The target was a bacterial DUF86 domain-containing protein.

Target sequence: MRLELYQQETERLARDLQAMLDDVSQRLHKHQALSALEQAGVLHALQVLTENAIGKAKLLIKQRQQIVPVSAYDAFAQLHRDHAIDDDAMRHWTAAIGLRNRVVHDYLNVDMTVIETLVKERQYQLQVQFLLKPIFSA

Starting nanobody (VHH), numbered sequentially along the chain: EVQLVESGGGLVQPGRSLTLSCAASGSTFGVYRRGWYRQAPGKQRELVAAISDGDTTYADSVKGRFTISRDNAKNSIYLQMNSLRPEDTALYYCARRLPFGLGYYYWGQGTQVTVSS

Backbone model:
Amino acid sequence: MRLELYQQETERLARDLQAMLDDVSQRLHKHQALSALEQAGVLHALQVLTENAIGKAKLLIKQRQQIVPVSAYDAFAQLHRDHAIDDDAMRHWTAAIGLRNRVVHDYLNVDMTVIETLVKERQYQLQVQFLLKPIFSA
Amino acid sequence: EVQLVESGGGLVQPGRSLTLSCAASGSTFGVYRRGWYRQAPGKQRELVAAISDGDTTYADSVKGRFTISRDNAKNSIYLQMNSLRPEDTALYYCARRLPFGLGYYYWGQGTQVTVSS
């Protein structure tokens, strides 16, 4: 896939998901409850943002002509060792991968209070910012 | 590692004003909720004010007197404390939420505010 087309589609996806989550964030500030369908939609949006961030991390490693790790955690750990992300960002990605794994493998035990807090506070904008950042050749 | 460093505490007379500052490290500063807590001797630590993107919260005891603000360019938050009272005497802590889904706070070392005539 050409990198320019990948980046354009990735940015469109990130902006679309941000707009959806921002609408939910505003509703949560207004103390409006989410339906079960809306809760599932929020979990899906968060999952897709994190999955695309994992894919981009692996692409950045491949672009540096390095061996691409299989695991999501190892991909961000490699970026961290390469000083492409700092300790604070690495802790964010570790937590985001953990949440995504819970959404995928343990859906019924996801704590929606935690989800609503992170959406209300717009913490997903870190995924969006990472996806919007232009790809650079080293 | 995230570092939070408070400054601006001191001894002031009742009715006067003081501004606290908290400088932070880390690339996620502008995203995670930050706040000021205080602890008077022999009392539990209590929320004073908190700020996130587009939202602020204040303890009832400080509403109208204290204002929380942030400056993302300086990686800092501030607490403007007006009309200070002796009961505002406490050690003031800066705090930040832990990452994405982890819930709780990183804490600074605290800065002392003493309001006495």

All structures and binding outcomes described here were computed predictions, not measurements.

## Mutant 1

With T28S/G101S/L102I/Y104W in place, the binder was predicted to outperform the starting design. In CDR3, Ser101 formed a backbone hydrogen bond to target Gln123, and Ile102 packed against target Val114 and Thr117, whereas leucine had only grazed target Ala95. Binder position 104 made no steady contact before or after. In CDR1, Ser28 gave up threonine's hydrogen bonds to target Asp88 and its packing on target Leu126. The CDR3 gains plausibly outweighed this loss, although no edit was isolated. This mutant became the parent sequence.

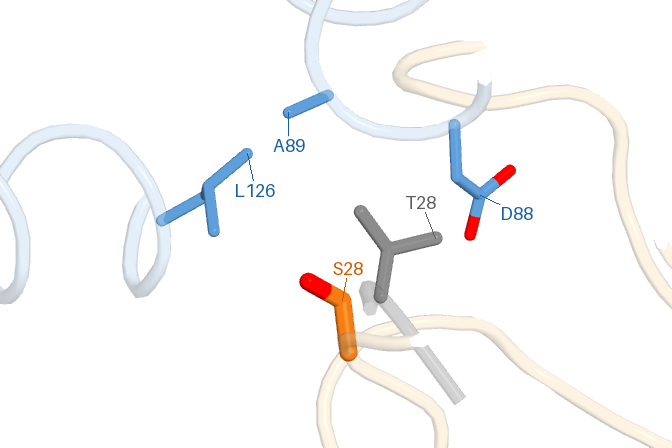
T28S near target Asp88, Ala89 and Leu126, with the old side chain in gray, the new one in orange and target residues in blue. In every panel, a dashed line is a polar contact in that particular model; only those that persist from model to model count as bonds in the text.

## Mutant 2

The predicted effect of D53Q/G54H/D55T/L98S on binding, judged against the parent sequence, was a large reduction. In CDR2, neutral Gln53 replaced a salt bridge to target Arg122 with a hydrogen bond and lost target Gln125, while Thr55 no longer hydrogen-bonded to target His29. Binder Arg33 also lost its salt bridge to target Glu121. New packing by binder His54 on target His29 and Arg122 apparently did not compensate, and the edits were discarded.

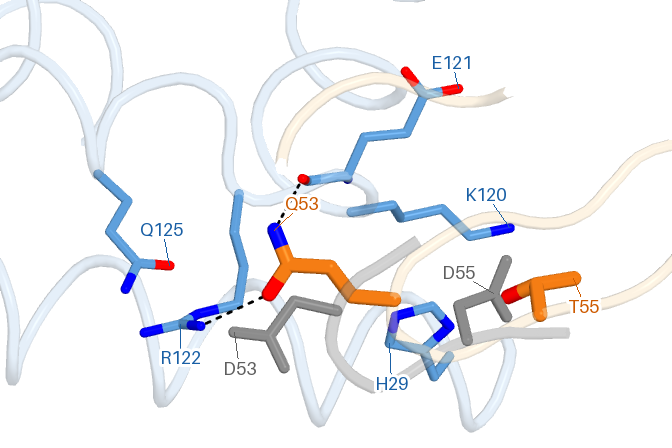
D53Q/D55T beside target His29, Glu121, Arg122 and Gln125.

## Mutant 3

What Y32R/R33N/I102F did to predicted binding was reduce it sharply, and the parent sequence was kept. The mutant could not be placed reliably, so only the former contacts offered clues. Binder Tyr32 had hydrogen-bonded to target His92, and binder Arg33 had formed a salt bridge with target Glu121 that asparagine could not supply. Phenylalanine may also have fitted poorly against target Val114 and Thr117.

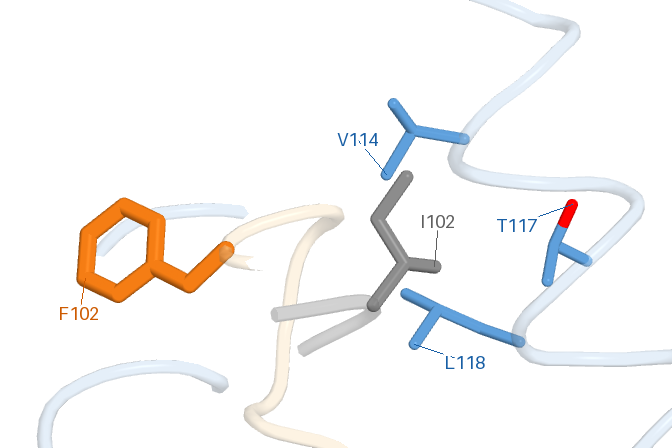
I102F laid onto the parent pose, with target Val114, Thr117 and Leu118.

## Mutant 4

For S27P/Y32F/F100S/I102E, the predicted affinity declined steeply, and no dependable binding mode emerged. Binder Phe100 had filled a largely nonpolar site formed by target His92, Ala95, Ala96, Leu99, Leu118 and Gln123. Serine probably left it vacant, while binder Glu102 put a charge where isoleucine had packed. The CDR1 edits removed hydroxyls that had bonded to target Asp86 and His92. None was retained.

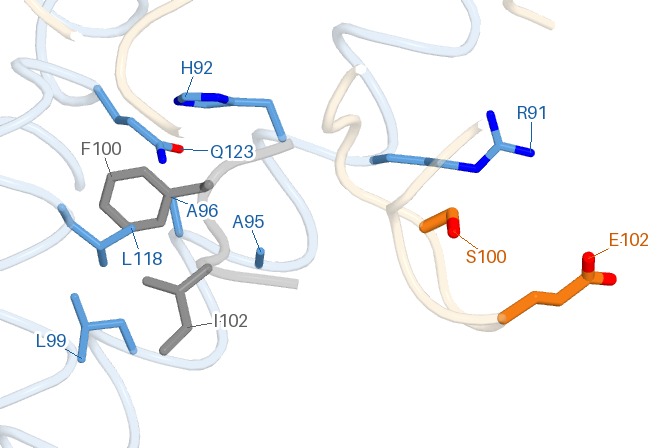
F100S/I102E laid onto the parent pose, with target His92, Ala95, Leu99 and Leu118.

## Mutant 5

With S28Y/R33N/F100S in place, the binder was predicted to fall far short of the parent sequence and was set aside. Its position on the target was uncertain. Binder Ser28 had only brushed target Asp88, so the likelier causes were the loss of the charge facing target Glu121 and of the aromatic ring at binder position 100.

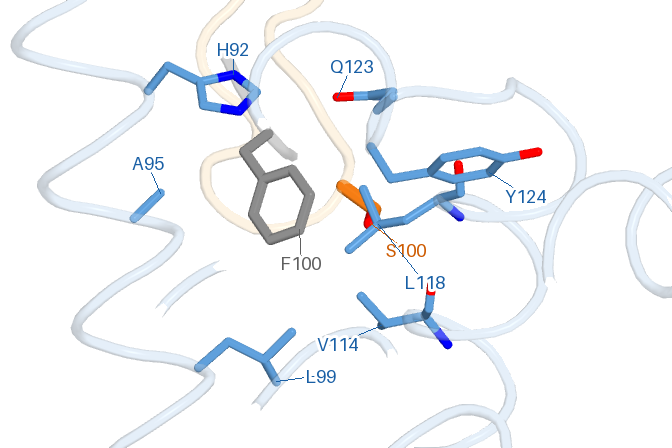
F100S superimposed on the parent pose, among target His92, Leu99, Leu118 and Tyr124.

## Mutant 6

The computed effect of V31T/Y32L/S52L/F100L on binding was a large reduction, leaving the parent sequence unchanged. Leucine preserved hydrophobicity at binder positions 32 and 100 but removed both aromatic rings and the hydroxyl directed at target His92. Binder Val31 and Ser52 had rested against target Gln123 and Glu121, respectively. Without a trustworthy model of the complex, the loss could not be apportioned.

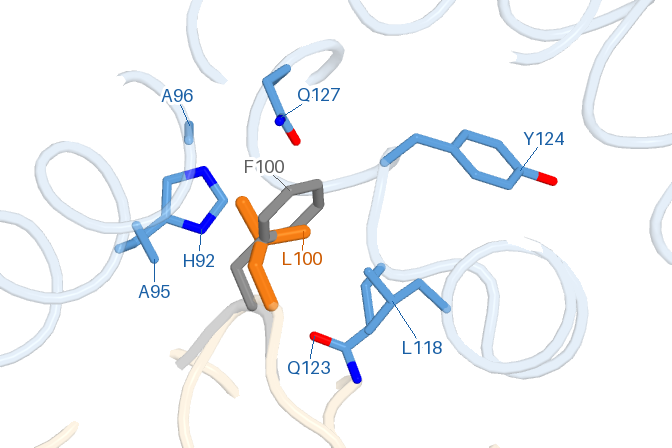
F100L among target His92, Ala95, Ala96, Leu118 and Gln123.

## Mutant 7

Relative to the parent sequence, G30E/Y32F/D53Y reduced predicted binding. Binder Phe32 packed against target His92 but lacked the hydroxyl to hydrogen-bond to it. Binder Tyr53 exchanged the salt bridge with target Arg122 for a hydrogen bond and packing, and lost target Gln125. Because binder position 30 made no steady contact, the altered polar interactions were the more likely cause. The edits were dropped.

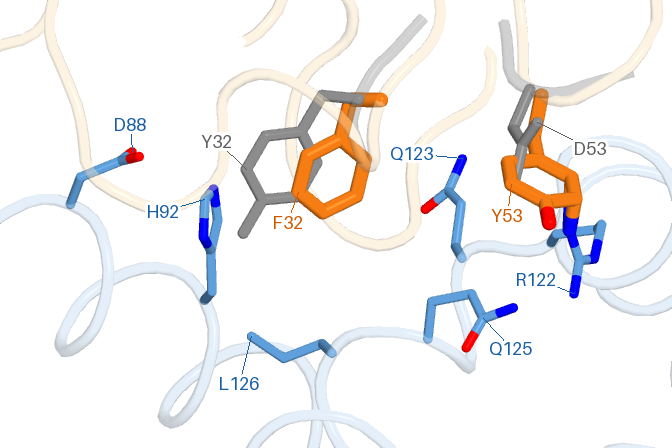
D53Y/Y32F with target His92, Arg122 and Gln125.

## Mutant 8

For D53S/D55N/L98T, the modelled affinity declined. Removing the CDR2 carboxylates left Ser53 with only a hydrogen bond to target Arg122, and Asn55 touching target His29 without one. Binder Thr98, like leucine, scarcely reached target Gln123. As in mutant 2, neutral residues may have suited this surface less well, although both mutants also shortened binder residue 98. The parent sequence was retained.

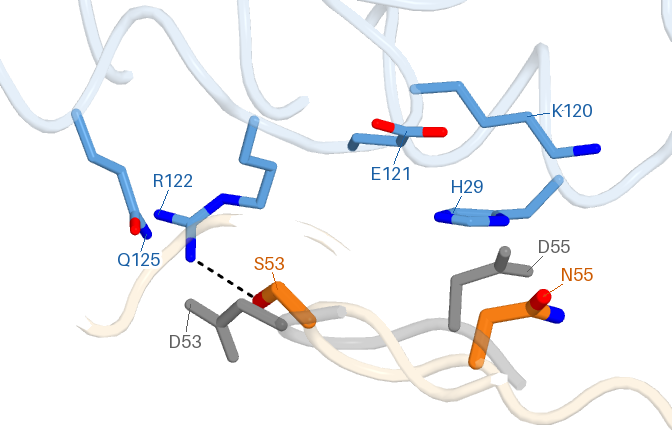
D53S/D55N near target His29, Arg122 and Gln125.

## Mutant 9

With S27K/D53Q/G54Y/F100S in place, the binder was predicted to underperform the parent sequence by a wide margin. As with the earlier mutants carrying Ser100, its orientation was unresolved, consistent with a need for a large nonpolar residue there. However, the side chains that had bonded to target Asp86 and Arg122 were also replaced. No edit was carried forward.

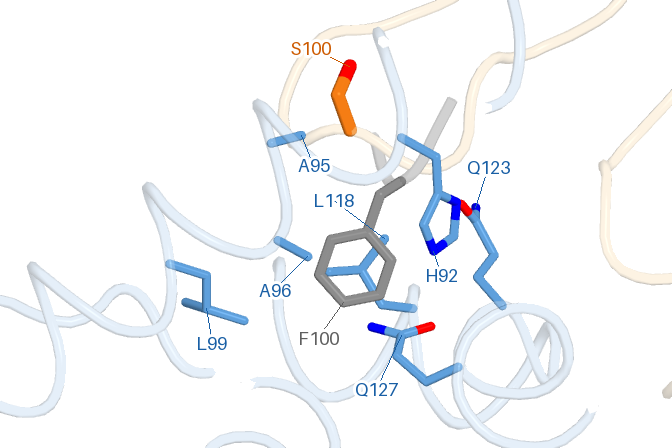
F100S laid onto the parent pose, with target Ala95, Ala96, Leu99 and Leu118.

## Mutant 10

The predicted effect of Y32L/D53T/L98D/I102L on binding was a large reduction, and the mutant, which had no reliable placement, was rejected. It lacked the hydroxyl that had engaged target His92 and the carboxylate that had paired with target Arg122. It also added a charge at binder position 98 and restored binder Leu102, which had made little contact in the starting design.

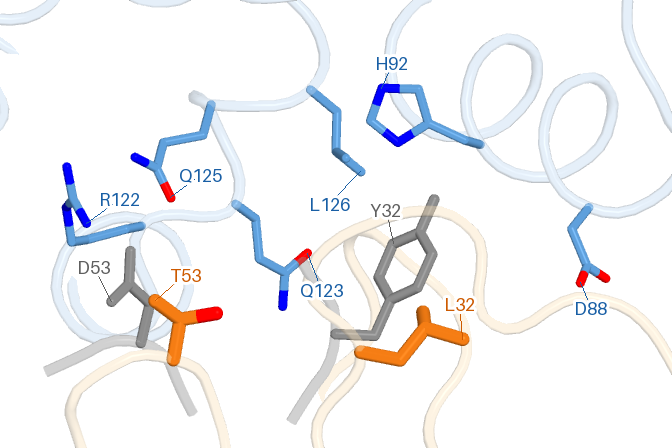
Y32L/D53T with target His92, Arg122, Gln123 and Gln125.

## Mutant 11

What Y32L/R97P/F100Y/I102V did to computed binding was weaken it greatly, and the parent sequence stood. The new contacts could not be assigned with confidence. Proline removed the binder Arg97 charge that had paired with target Glu121 and may have distorted CDR3. Binder Tyr100 would have brought a hydroxyl into a mostly nonpolar site, while the other edits shortened contacting side chains.

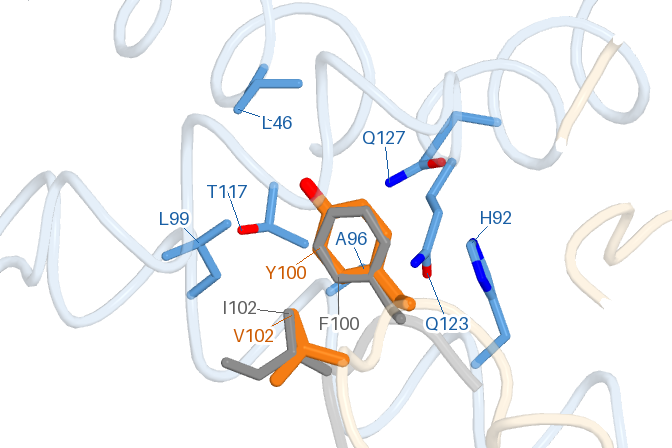
F100Y/I102V near target His92, Ala96, Leu99 and Thr117.

## Mutant 12

For Y32L/G54V/F100L, the predicted affinity declined. Binder Leu100 kept much of phenylalanine's packing but lost that on target Leu99 and Gln123, suggesting incomplete filling of the site. Binder Leu32 lay against target Gln123 and Leu126 instead of bonding to target His92. Although binder Val54 gained packing on target His29 and Arg122, the salt bridge from binder Arg33 to target Glu121 disappeared. The edits were not kept.

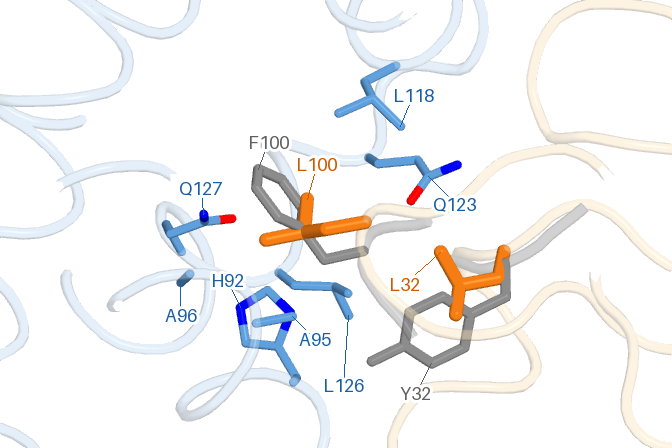
F100L/Y32L among target His92, Leu118, Gln123 and Leu126.

## Mutant 13

With F29L/S52L/L98F/G103E in place, the binder was predicted to outperform the parent sequence. Binder Phe98 packed against target Arg91, whose long side chain can accommodate an aromatic face, whereas leucine had only skimmed target Gln123. Binder Leu52 maintained contact with target Glu121, and binder positions 29 and 103 showed no steady contact.

The gain came even though binder Asp53 lost its bonds to target Arg122 and Gln125, indicating that these were dispensable here. The new aromatic contact was a plausible but unisolated contributor. This mutant became the parent sequence.

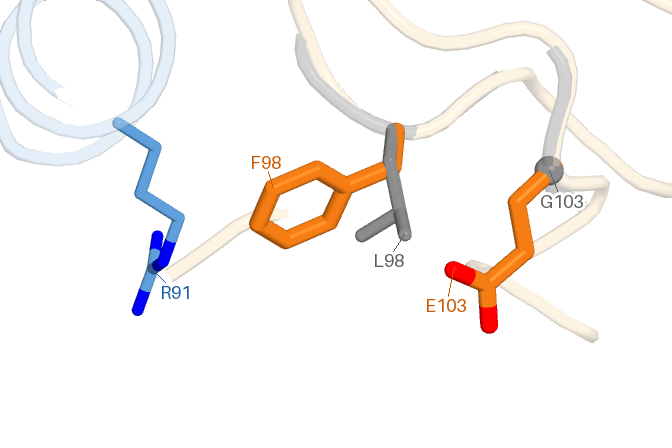
L98F/G103E with target Arg91.

## Mutant 14

The modelled effect of S28K/Y32T/D55Y/F98Q on binding, judged against the new parent sequence, was a reduction. Binder Thr32, probably too short, lost tyrosine's contacts with target His92 and Gln123, and binder Gln98 only grazed target Arg91. Binder Tyr55 gained packing on target His29, while binder Lys28 found no steady partner. The edits were discarded.

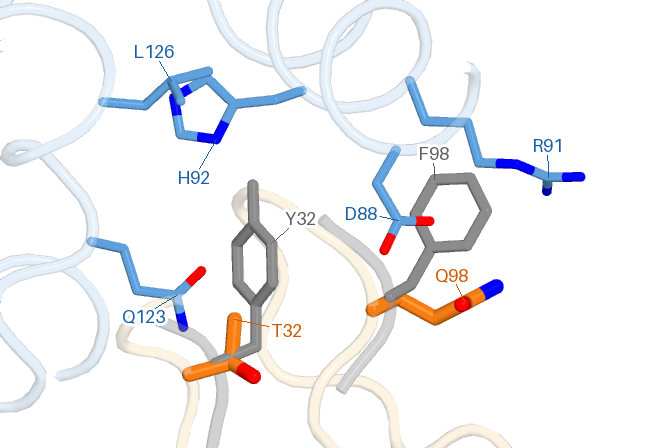
Y32T/F98Q near target Arg91, His92 and Gln123.

## Mutant 15

Relative to the parent sequence, G30N/V31N/Y105G improved predicted binding. Binder Asn31 hydrogen-bonded to target Gln125, an interaction unavailable to the valine side chain. Binder Val2 and Ser27 gained contacts with target Asp88, while binder Tyr32 lost its packing on target His92 but kept the hydrogen bond. Binder positions 30 and 105 made no steady contact, so any contribution was presumably indirect. All three edits were retained.

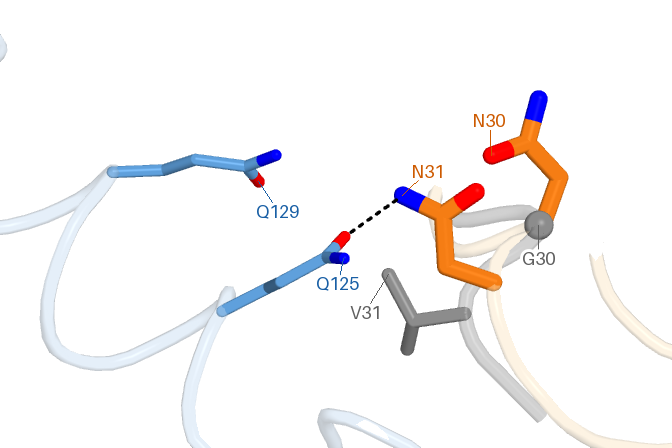
V31N/G30N beside target Gln125 and Gln129.

## Final design and interface preferences

Mutant 15 was the best design overall. It combined the edits of mutants 1, 13 and 15 and was predicted to bind far better than the starting nanobody, with a confidently modelled interface.

Final sequence: EVQLVESGGGLVQPGRSLTLSCAASGSSLNNYRRGWYRQAPGKQRELVAAILDGDTTYADSVKGRFTISRDNAKNSIYLQMNSLRPEDTALYYCARRFPFSIEWGYWGQGTQVTVSS

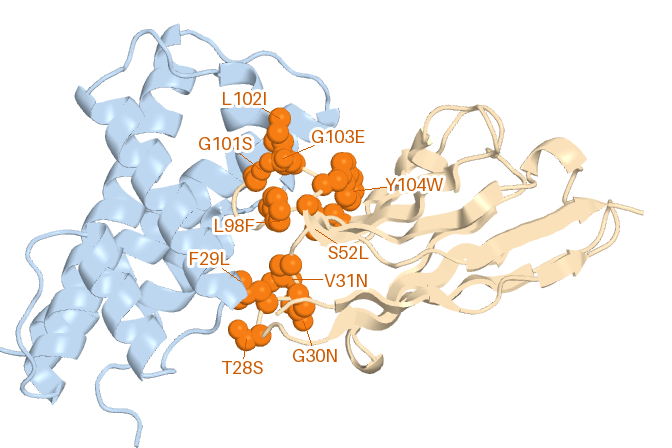
The final complex, with the target in pale blue, the binder in pale orange and side chains that differ from the start as orange spheres.

The predictions favored a hydrophobic CDR3 lying against the target's helices. Binder Phe100 occupied the site between target His92, Ala95, Ala96, Leu99, Leu118 and Gln123. It was flanked by binder Phe98 and Pro99 on target Arg91, binder Ile102 on target Val114 and Thr117, and a backbone hydrogen bond from binder Ser101 to target Gln123.

Around this core, they favored complementary polar groups: binder Arg33 and Arg97 for target Glu121, binder Arg96, Ser27 and Tyr106 for target Asp88, and binder Ser28, Asn31 and Tyr32 for target Asp86, Gln125 and His92, respectively. In the final model, binder Leu29 also packed against target Asp88, Ala89 and Leu126.

Every mutant that replaced binder Phe100, Tyr32, Arg33, Arg97, Asp53 or Asp55, or made position 98 polar, was predicted to bind less well. Because edits always came in groups, these were trends rather than isolated effects. On balance, the predictions favored keeping those aromatic and charged residues and avoiding small or polar replacements for the CDR3 phenylalanines.